The binder covered a surface of helices and loops on a DUF3293 domain-containing protein from Pontibacter lucknowensis. One helical stretch offered polar and acidic side chains around a tyrosine and an isoleucine, another carried an exposed aspartate, and the neighboring loops added a largely hydrophobic patch.

Target sequence: MQTDYSFTNDSQAITIRLDQNNPDLLAYLQQESITSWAYITAWNPLSFPQTEEYNHSQQQILREQLKDYKVFEGEGKGRDGKWPAEASYFIAGISRDKACEIGLDFGQTAILVSSESLEPELVILHPPSVENNNF

Starting antibody Fv: VH: QVQLVQSGAEVKKPGESLKISCKGSGYNFEFYHIGWVRQKPGKGLEWVGIIQPFDGDTRYSPSFQGLVTFSADKSSSTAYLQWSSLQASDTAIYYCARARGAGGFGGYDVWGQGTTVTVSS VL: QSVLTQPPSASGTPGQRVTISCSGGSSNIGGYGVNWYQQLPATAPKLLIYNNNFRPSGVSDRFSGSKSGTSASLAISGLQSVDEADYFCAAIDFTIPAYLFGGGTKLTVL

Backbone model:
């Protein structure tokens, strides 16, 4: 499944995609002198579907915890368009460690963070249980 | 300064009702879950449940379902734990605690001082 | 018996390293983060470690946490007499659902 991670800054919509170059993202980051970023949702903890009322409430709680950051609203959705988009935040200037802490605090399976090249990196926060002895 | 301040100790008889309080200050109360935790004398910690003051959503431990009721008043930044009919086995210290993030995934980072409830039988 | 299992006691001497184990299952520790609490005598619990290995601001780096599979461990290095307390692991279990505490470990500093 390929996912589009979009956000709208004050002047344009930007779409972020894994495993390809993101020239519009990088141009925006350079223009604003952004050297670290993350993309986080509070929807559907542990990837279990929740009601829209629950997800909205959790997204507002997440927004409060981001109050000291420059944040833009976005959505993550599959390119096939067959499931509802998840409301998300693009967060400028957040460190990888802090983004991971927040994602874990909200039970998220994965988040996006900036790599050293400022391209997106998918970080798995709650890996599958490993009960096999042959690890 | 973030803190949770709980109401004072209670001495009750079996069958009586009780409502204890937990007042938050120094943060935006409605945007953090409040958990309730019981500790019987000489015993460990037991999760009673959690409330989200923003929308009033509650989740109770199965061991406490139907035995207690949570509520919250956003205007006074106060959460409540309530019994309609106390039993001697309810004798314990009851803590409120503020969750990191949502649902307690990141644990509880701020704790009240505890309310001692004694139910004589 | 608690779903999250801890040894009831542990001990060490000042300056040594002590570990406290917490064993659970795939529906709790195996899938989610583990939190650790310290409870000093006659006080409220204090969060020491959250989401396996993160420390809240103000918690000494002598405390560290780790998780492997369905087990977690709290390590205390440079043991001090003030570390004598009860220690509880905790995790969400999404199938119950509930927030689970381990039975607690009483740490004695000799």
């Amino acid at each position: 499944m390929q996912t589009d991670y979009s956000f709208t800054n004050d002047s344009q919509a930007i779409t972020i995609r894994l495993d390809q170059n993101n020239p519009d993202l990088l141009a925006y980051l350079q223009q604003e002198s952004i050297t670290s970023w993350a993309y986080i949702t509070a929807w559907n903890p542990l990837s279990f579907p929740q009601t829209e009322e629950y997800n909205h409430s959790q997204q507002q709680i997440l927004r409060e915890q981001l109050k000291d950051y420059k944040v833009f609203e976005g959505e993550g959705k599959g390119r096939d368009g067959k499931w509802p988009a998840e409301a998300s935040y693009f967060i400028a200037g957040i460190s990888r460690d802090k983004a991971c802490e927040i994602g874990l605090d909200f039970g998220q399976t994965a988040i996006l963070v900036s790599s050293e090249s400022l391209e997106p990196e998918l970080v798995i926060l709650h890996p599958p249980s490993v009960e096999n002895n042959n690890f | 300064q973030v803190q949770l301040v709980q109401s004072g100790a209670e001495v009750k008889k079996p069958g009586e009702s009780l409502k204890i309080s937990c007042k938050g200050s120094g943060y935006n109360f409605e945007f953090y879950h409040i958990g309730w935790v019981r500790q019987k004398p000489g015993k460990g910690l037991e999760w009673v449940g959690i409330i989200q003051p923003f929308d009033g959503d509650t989740r109770y431990s199965p061991s406490f379902q139907g035995l207690v009721t949570f509520s919250a008043d956003k205007s006074s930044s106060t959460a409540y734990l309530q019994w309609s009919s106390l039993q001697a086995s309810d004798t314990a210290i009851y803590y409120c605690a503020r969750a990191r993030g949502a649902g307690g995934f990141g644990g509880y980072d701020v704790w009240g001082q505890g309310t001692t409830v004694t139910v004589s039988s | 018996q608690s779903v999250l299992t801890q040894p009831p006691s542990a001990s060490g001497t000042p300056g040594q390293r002590v570990t406290i184990s917490c064993s659970g299952g795939s529906s709790n520790i195996g899938g989610y983060g583990v939190n650790w609490y310290q409870q000093l005598p006659a006080t409220a619990p204090k969060l020491l470690i959250y989401n396996n290995n993160f420390r809240p601001s103000g918690v000494s780096d002598r405390f560290s946490g780790s998780k492997s599979g369905t087990s977690a461990s709290l390590a205390i290095s440079g043991l001090q007499s003030v570390d004598e307390a009860d220690y509880f692991c905790a995790a969400i279990d999404f199938t119950i659902p509930a927030y689970l505490f381990g039975g607690g470990t009483k740490l004695t500093v000799l």

Heavy-chain residues are marked HC and light-chain residues LC, while unmarked residues belong to the target. Numbering runs sequentially along each chain rather than by an antibody scheme. All structures and mutation effects were computed, and none was measured experimentally.

## Design 1

HC p.Asp57Tyr / HC p.Ala102Pro / LC p.Gly31Ile was predicted to bind far worse than the starting design. Originally, HC Ala102 had rested against Phe106 and formed a backbone hydrogen bond with Asp105, and the backbone of LC Gly31 had bonded to His126. HC Asp57 had no consistent partner. The variant could not be placed reliably on the target, so no single mutation could be blamed.

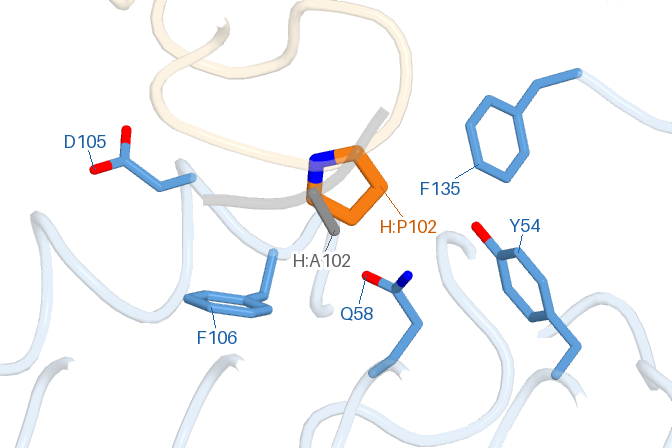
HC p.Ala102Pro near Gln58, Asp105 and Phe106, with the old side chain in gray, the new one in orange and target residues in blue. Each close-up shows one of several predicted models, with close polar atoms joined by dashes; the description keeps to bonds found in a majority of the models.

## Design 2

On its own, HC p.Asp55Val was strongly disfavored by the calculation. The aspartate, in CDR-H2, had hydrogen-bonded to Ser57, which a valine side chain cannot do. That loss may have mattered in this background, but the variant's placement was too uncertain to tell. The starting design stayed in the lead.

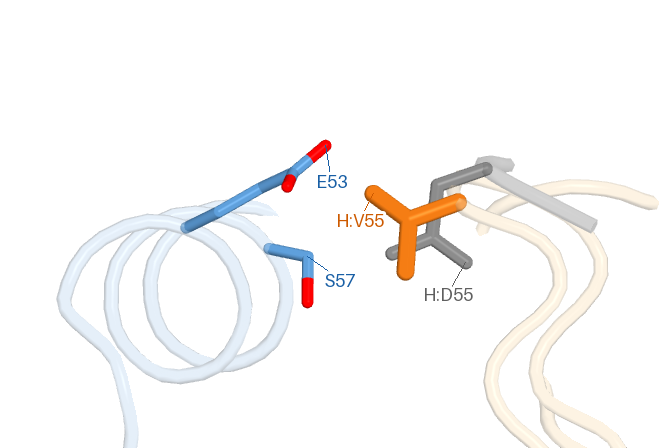
HC p.Asp55Val beside Glu53 and Ser57.

## Design 3

HC p.Asp55Val / HC p.Asp57Tyr / LC p.Pro97Arg was expected to be a much stronger binder than the start and became the best design so far. HC Val55 lay against Ser57 in place of the hydrogen bond. Two previously idle positions joined the interface, with HC Tyr57 meeting Tyr54 and LC Arg97 meeting Phe48.

The binder also shifted. HC Phe54 reached Ile61, HC Ala102 reached Gln65 and the HC Gly103 backbone bonded to Gln58. HC Phe31 left Gln60, and HC Arg100 moved away from both Asp105 and the like-charged Lys98. Since the valine alone had fared badly, the gain presumably depended on one or both of its companions.

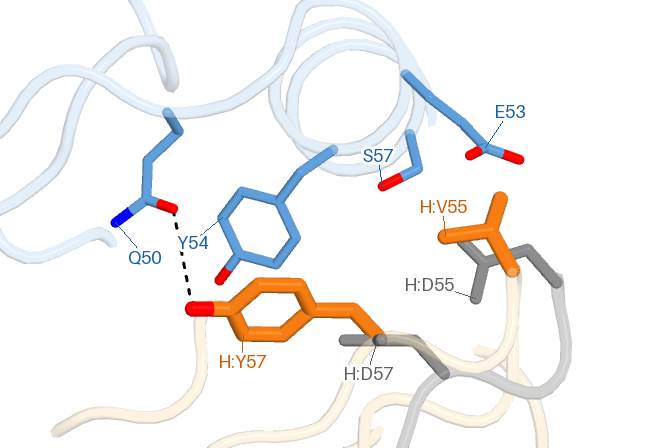
HC p.Asp55Val / HC p.Asp57Tyr with Gln50, Glu53, Tyr54 and Ser57.

## Design 4

Added to design 3, HC p.Phe31Trp / HC p.Ala102Ile / LC p.Asn51Ala was expected to hurt badly. HC Phe31 had leaned on Ile61 and Glu64, HC Ala102 had touched Gln65, and LC Asn51 had only grazed Leu104. Two larger side chains might have crowded the helix, but there was no dependable model of the complex to confirm this.

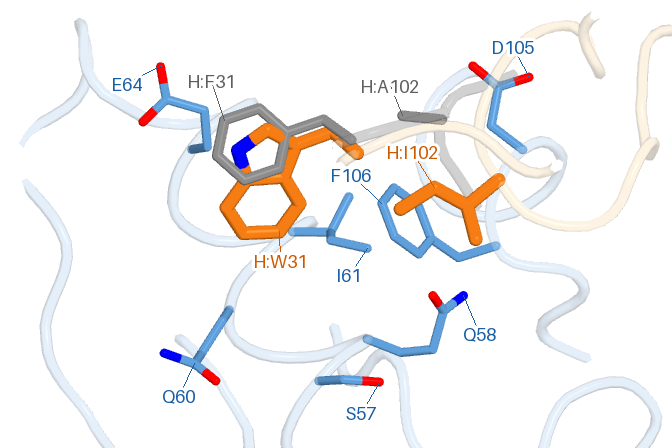
HC p.Ala102Ile / HC p.Phe31Trp, overlaid on the earlier design's pose, near Ile61, Glu64, Asp105 and Phe106.

## Design 5

The calculation heavily disfavored HC p.Phe31Tyr / HC p.Phe54Gln / HC p.Phe105Asp relative to design 3. All three phenylalanines had been engaged: HC Phe31 with Ile61 and Glu64, HC Phe54 with Ser57, Gln60 and Ile61, and HC Phe105 with Pro45, Leu46 and the stretch from Asp105 to Gly107. No trustworthy arrangement emerged for the variant. Losing hydrophobic surface and putting a carboxylate near the target's Asp105 were both plausible causes.

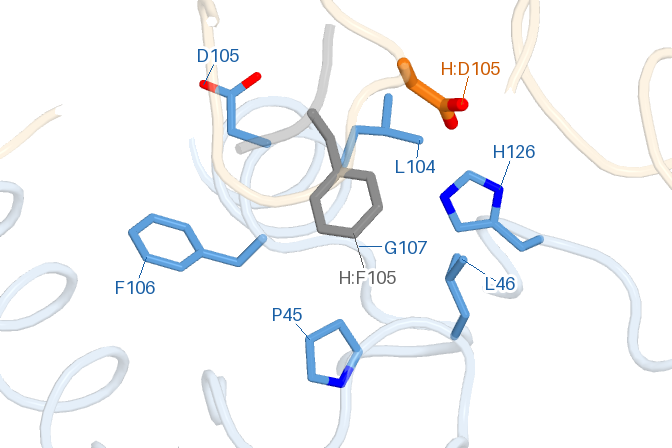
HC p.Phe105Asp, overlaid on the earlier design's pose, among the target's Pro45, Leu46, Asp105 and Gly107.

## Design 6

HC p.Gly103Val / LC p.Gly31Tyr / LC p.Tyr32Val was predicted to bind much worse than design 3. LC Tyr31 exchanged the glycine's hydrogen bond to His126 for one to the Pro127 backbone and spread over Leu46 and His126 to Pro128. LC Val32 kept the tyrosine's partners, Leu46 and His126.

HC Val103, however, lost the glycine's bond to Gln58 and merely brushed Tyr54. The binder moved, gaining bonds from HC Ala102 to Asp105 and LC Tyr50 to Glu101, but losing contacts with Ile61 and Gln65 and the backbone bond from HC Phe105 to Asp105. The added light-chain contacts apparently could not offset a disturbed CDR-H3.

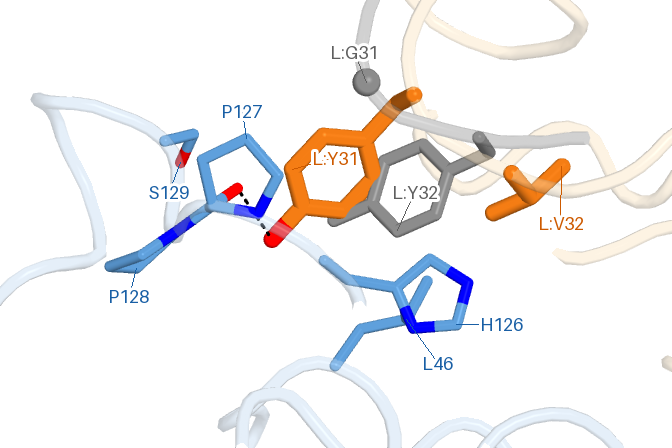
LC p.Gly31Tyr / LC p.Tyr32Val next to Leu46, His126, Pro127 and Pro128.

## Design 7

The single mutation HC p.Ala102Pro was expected to help, and adding it to design 3 gave the best design so far. Proline touched Gln65 just as alanine had, so the contacts did not explain the gain. Its ring restricts the backbone and may have steadied CDR-H3 in a suitable shape. The same mutation had been part of design 1, a reminder that a disfavored combination can contain a change that is useful in another setting.

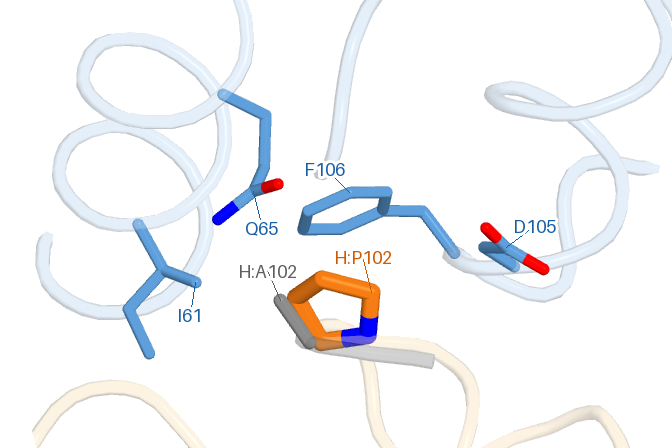
HC p.Ala102Pro with Ile61, Gln65, Asp105 and Phe106.

## Design 8

HC p.Phe31Arg / HC p.Asp109Ala / LC p.Gly33Phe was predicted to bind better than design 7, and all three mutations were carried forward. HC Arg31 kept the phenylalanine's contacts with Ile61 and Glu64 and added a salt bridge to Glu64. Arginine suits such a spot because its long stem can lie on a hydrophobic residue while its tip pairs with an acid.

LC Phe33 reached Leu104 and His126, where glycine had made no lasting contact, and HC position 109 had no steady partner before or after. Elsewhere, HC Gly104 gained a backbone bond to Asp105, and HC Gln52 left Ile61. Either the salt bridge or the new aromatic contact could have contributed, but neither was tested alone.

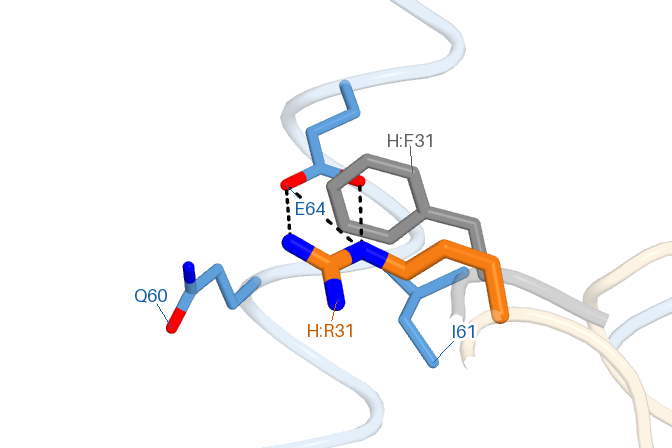
HC p.Phe31Arg beside Gln60, Ile61 and Glu64.

## Design 9

Compared with design 8, now the best design so far, HC p.Arg31Phe / HC p.Gln52His / HC p.Phe54Leu was expected to be a far weaker binder. Restoring HC Phe31 removed the salt bridge to Glu64. HC His52 kept the glutamine's bond to Gln58 and touched Ile61, but gave up Tyr54 and the bond to Ser57. HC Leu54 held only Ile61, losing Ser57 and Gln60. Neighboring hydrogen bonds to Tyr54 and Gln50 also vanished, suggesting that gathering around Ile61 was no substitute for contacts along the helix.

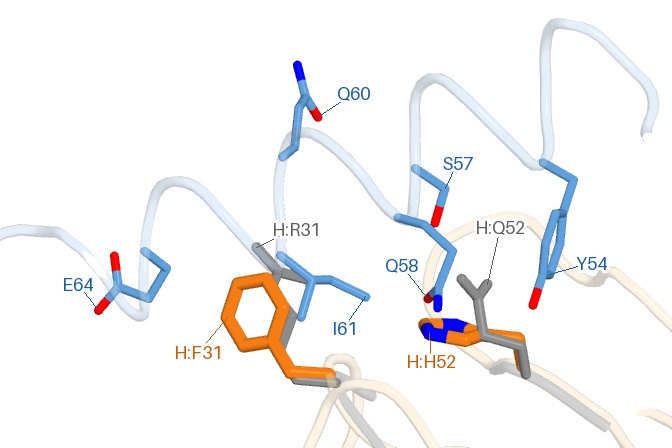
HC p.Gln52His / HC p.Arg31Phe along Tyr54, Ser57, Gln58, Ile61 and Glu64.

## Design 10

HC p.Gly103Asp alone was expected to hurt design 8 severely. The glycine backbone had bonded to both Gln58 and Asp105. The aspartate kept a backbone bond to Asp105 and pressed against Phe106 and Gly107, but the loop's contacts were reshuffled. Despite gains that included a salt bridge from HC Arg100 to Asp105, HC Pro102 left Gln65, HC Gly104 lost its bond to Asp105 and HC Phe105 left Pro45. Together with design 6, this suggested that the position had little room for a side chain.

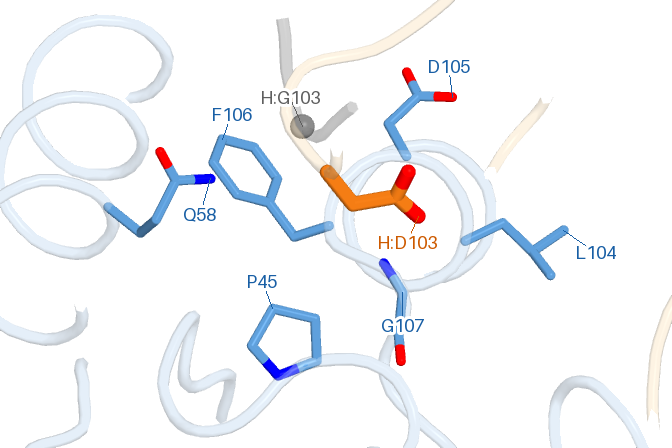
HC p.Gly103Asp, with the old binder overlaid on the new pose, near Gln58, Asp105, Phe106 and Gly107.

## Design 11

HC p.Phe105Gly / LC p.Asn51Gln / LC p.Phe94Met was predicted to bind far worse than the best design so far. HC Gly105 still bonded to Asp105 through its backbone, but all the packing of the aromatic ring was gone. LC Gln51 made fuller contact with Leu104, while LC Met94 kept Leu46 and Phe48 and lost Ser129. The missing HC ring was the likeliest cause, although this design did not isolate it.

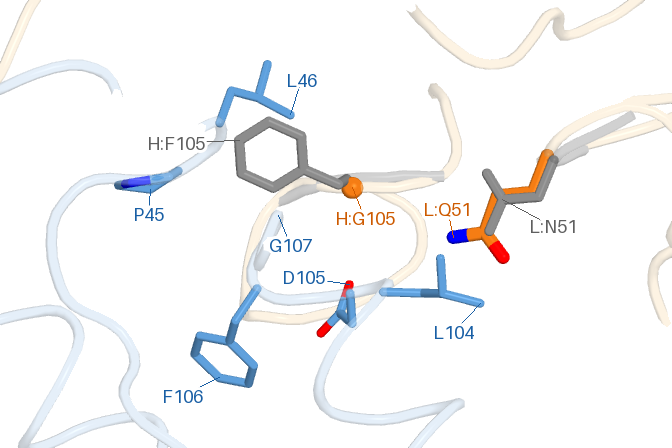
HC p.Phe105Gly / LC p.Asn51Gln with Pro45, Leu46, Leu104 and Asp105.

## Design 12

HC p.Val55Asp / HC p.Tyr57Asp / HC p.Pro102Ala, which restored three starting residues in design 8, was sharply disfavored by the calculation. HC Val55 had touched Glu53 and Ser57, HC Tyr57 had lain on Tyr54 and bonded to Gln50, and HC Pro102 had met Ile61 and Gln65. The variant could not be positioned with confidence. Returning two negative charges to a loop near Glu53 may have added to the cost of losing the proline.

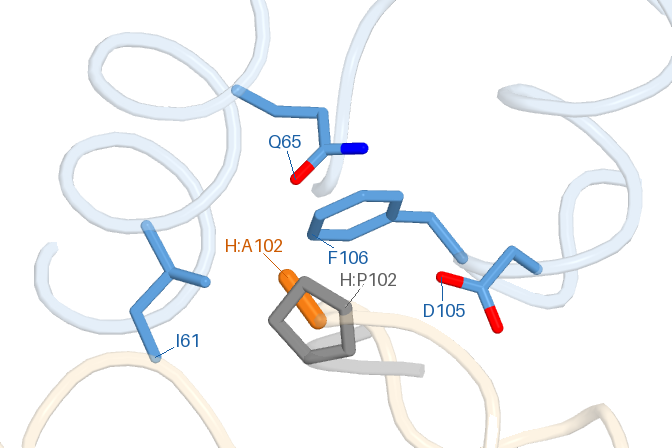
HC p.Pro102Ala near Ile61, Gln65, Asp105 and Phe106.

## Design 13

With only HC p.Phe105Ala added, design 8 was expected to become a much weaker binder. Alanine retained the contact and backbone bond with Asp105 but no longer reached Pro45, Leu46, Phe106 or Gly107. HC Gly103 and HC Gly104 also lost their bonds to Asp105. A new salt bridge from HC Arg100 to Asp105 and a contact between HC Pro102 and Phe106 did not compensate. The ring therefore seemed both to fill this patch and to hold the neighboring backbone in place.

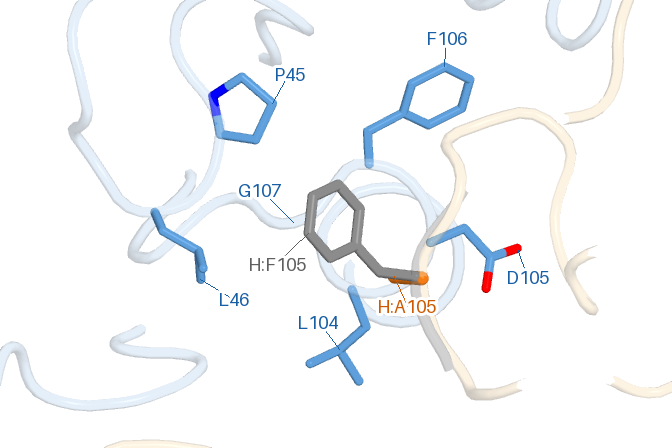
HC p.Phe105Ala among Pro45, Leu46, Asp105, Phe106 and Gly107.

## Design 14

The calculation strongly disfavored HC p.Pro102Phe / HC p.Gly104Leu / HC p.Phe105Ile against design 8. HC Phe102 kept the proline's partners and added Phe106, along with backbone bonds to Gln58 and Asp105. But HC Leu104 lost the glycine's bond to Asp105, and HC Ile105 reached only Leu46 and Gly107. As the binder shifted, HC Gly103 lost its hydrogen bonds and HC Arg31 no longer lay against Glu64. Hydrophobic bulk appeared unable to replace the loop's particular shape.

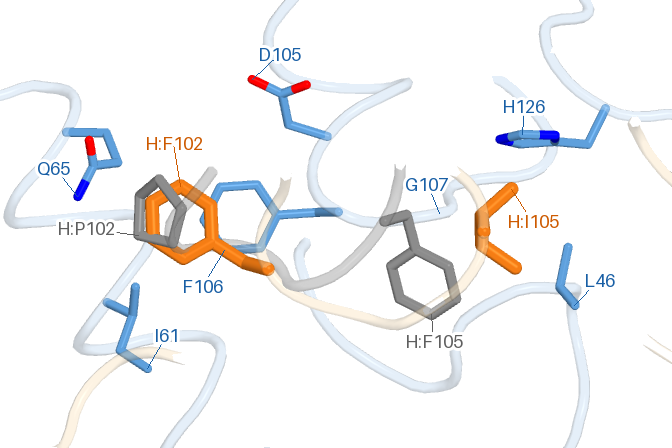
HC p.Pro102Phe / HC p.Phe105Ile with Leu46, Ile61, Gln65, Phe106 and Gly107.

## Design 15

HC p.Phe54Asn / HC p.Phe105Asn / LC p.Phe94Asp was predicted to bind much worse than design 8. Both asparagines formed hydrogen bonds, HC Asn54 to Ser57 and HC Asn105 to the Asp105 backbone, but the broad contacts of the rings disappeared. LC Asp94 kept Phe48 while losing Leu46 and Ser129, and HC Gly104 lost its bond to Asp105. Polar groups must shed water to bond at an interface, so the new bonds probably repaid little of the lost hydrophobic burial.

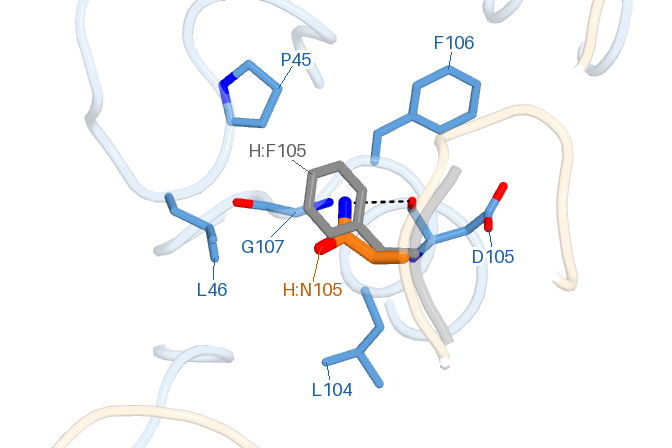
HC p.Phe105Asn beside Pro45, Leu46, Asp105 and Gly107.

## Design 16

HC p.His33Gln / LC p.Gly31Val / LC p.Arg97Lys was expected to hurt the best design so far greatly. HC His33 had both touched and hydrogen-bonded to Tyr54, whereas glutamine found no stable partner. LC Lys97 gave up the arginine's contact with Phe48 and only skimmed Pro49 and Gln50. LC Val31 traded faint contacts with His126 and Pro127 for equally faint ones with Leu46 and Phe48. The binder shifted, with HC Gln52 leaving Tyr54 and Ser57 for Ile61. A looser hold around Tyr54 was one plausible explanation, though the three effects could not be separated.

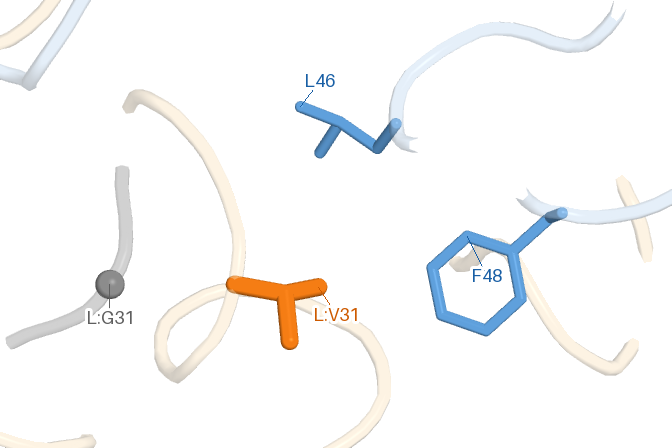
LC p.Gly31Val near Leu46 and Phe48.

## The resulting binder

Design 8 was the best overall and was predicted to bind far better than the start, with a confidently modelled interface. It carried HC p.Phe31Arg / HC p.Asp55Val / HC p.Asp57Tyr / HC p.Ala102Pro / HC p.Asp109Ala / LC p.Gly33Phe / LC p.Pro97Arg.

Final sequences: VH: QVQLVQSGAEVKKPGESLKISCKGSGYNFERYHIGWVRQKPGKGLEWVGIIQPFVGYTRYSPSFQGLVTFSADKSSSTAYLQWSSLQASDTAIYYCARARGPGGFGGYAVWGQGTTVTVSS VL: QSVLTQPPSASGTPGQRVTISCSGGSSNIGGYFVNWYQQLPATAPKLLIYNNNFRPSGVSDRFSGSKSGTSASLAISGLQSVDEADYFCAAIDFTIRAYLFGGGTKLTVL

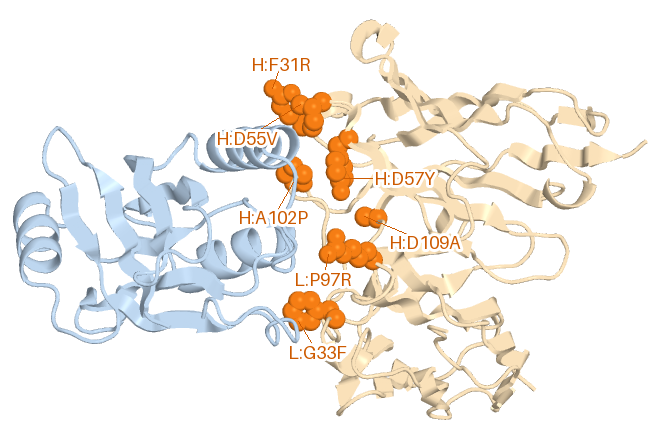
The whole final complex, with the target in pale blue, the binder in pale orange and side chains that differ from the start as orange spheres.

## What the predictions favored

The clearest preferences, each backed by a single mutation, lay in CDR-H3. The predictions favored proline over alanine at HC 102, glycine at HC 103 with its backbone bonded to Gln58 and Asp105, and phenylalanine at HC 105 against Pro45, Leu46 and Gly107. HC Gly104 completed the backbone bonding to Asp105.

The other preferences rested on combined mutations. Along the helix, the favored set had a long, positive side chain at HC 31 facing Glu64, hydrogen-bonding HC His33 and HC Gln52 around Tyr54, Ser57 and Gln58, and aromatic rings at HC 54 and HC 57. HC Val55 was favored only in the company of HC Tyr57 and LC Arg97. On the light chain, the rings of LC Tyr32, LC Phe33 and LC Phe94, together with LC Arg97, covered Leu46, Phe48, Leu104 and His126.

The predictions argued against adding side chains at HC 103 and HC 104, replacing interface phenylalanines with small or short polar residues, and placing acids near Asp105. They also disfavored designs that gained new contacts at the expense of the CDR-H3 fit.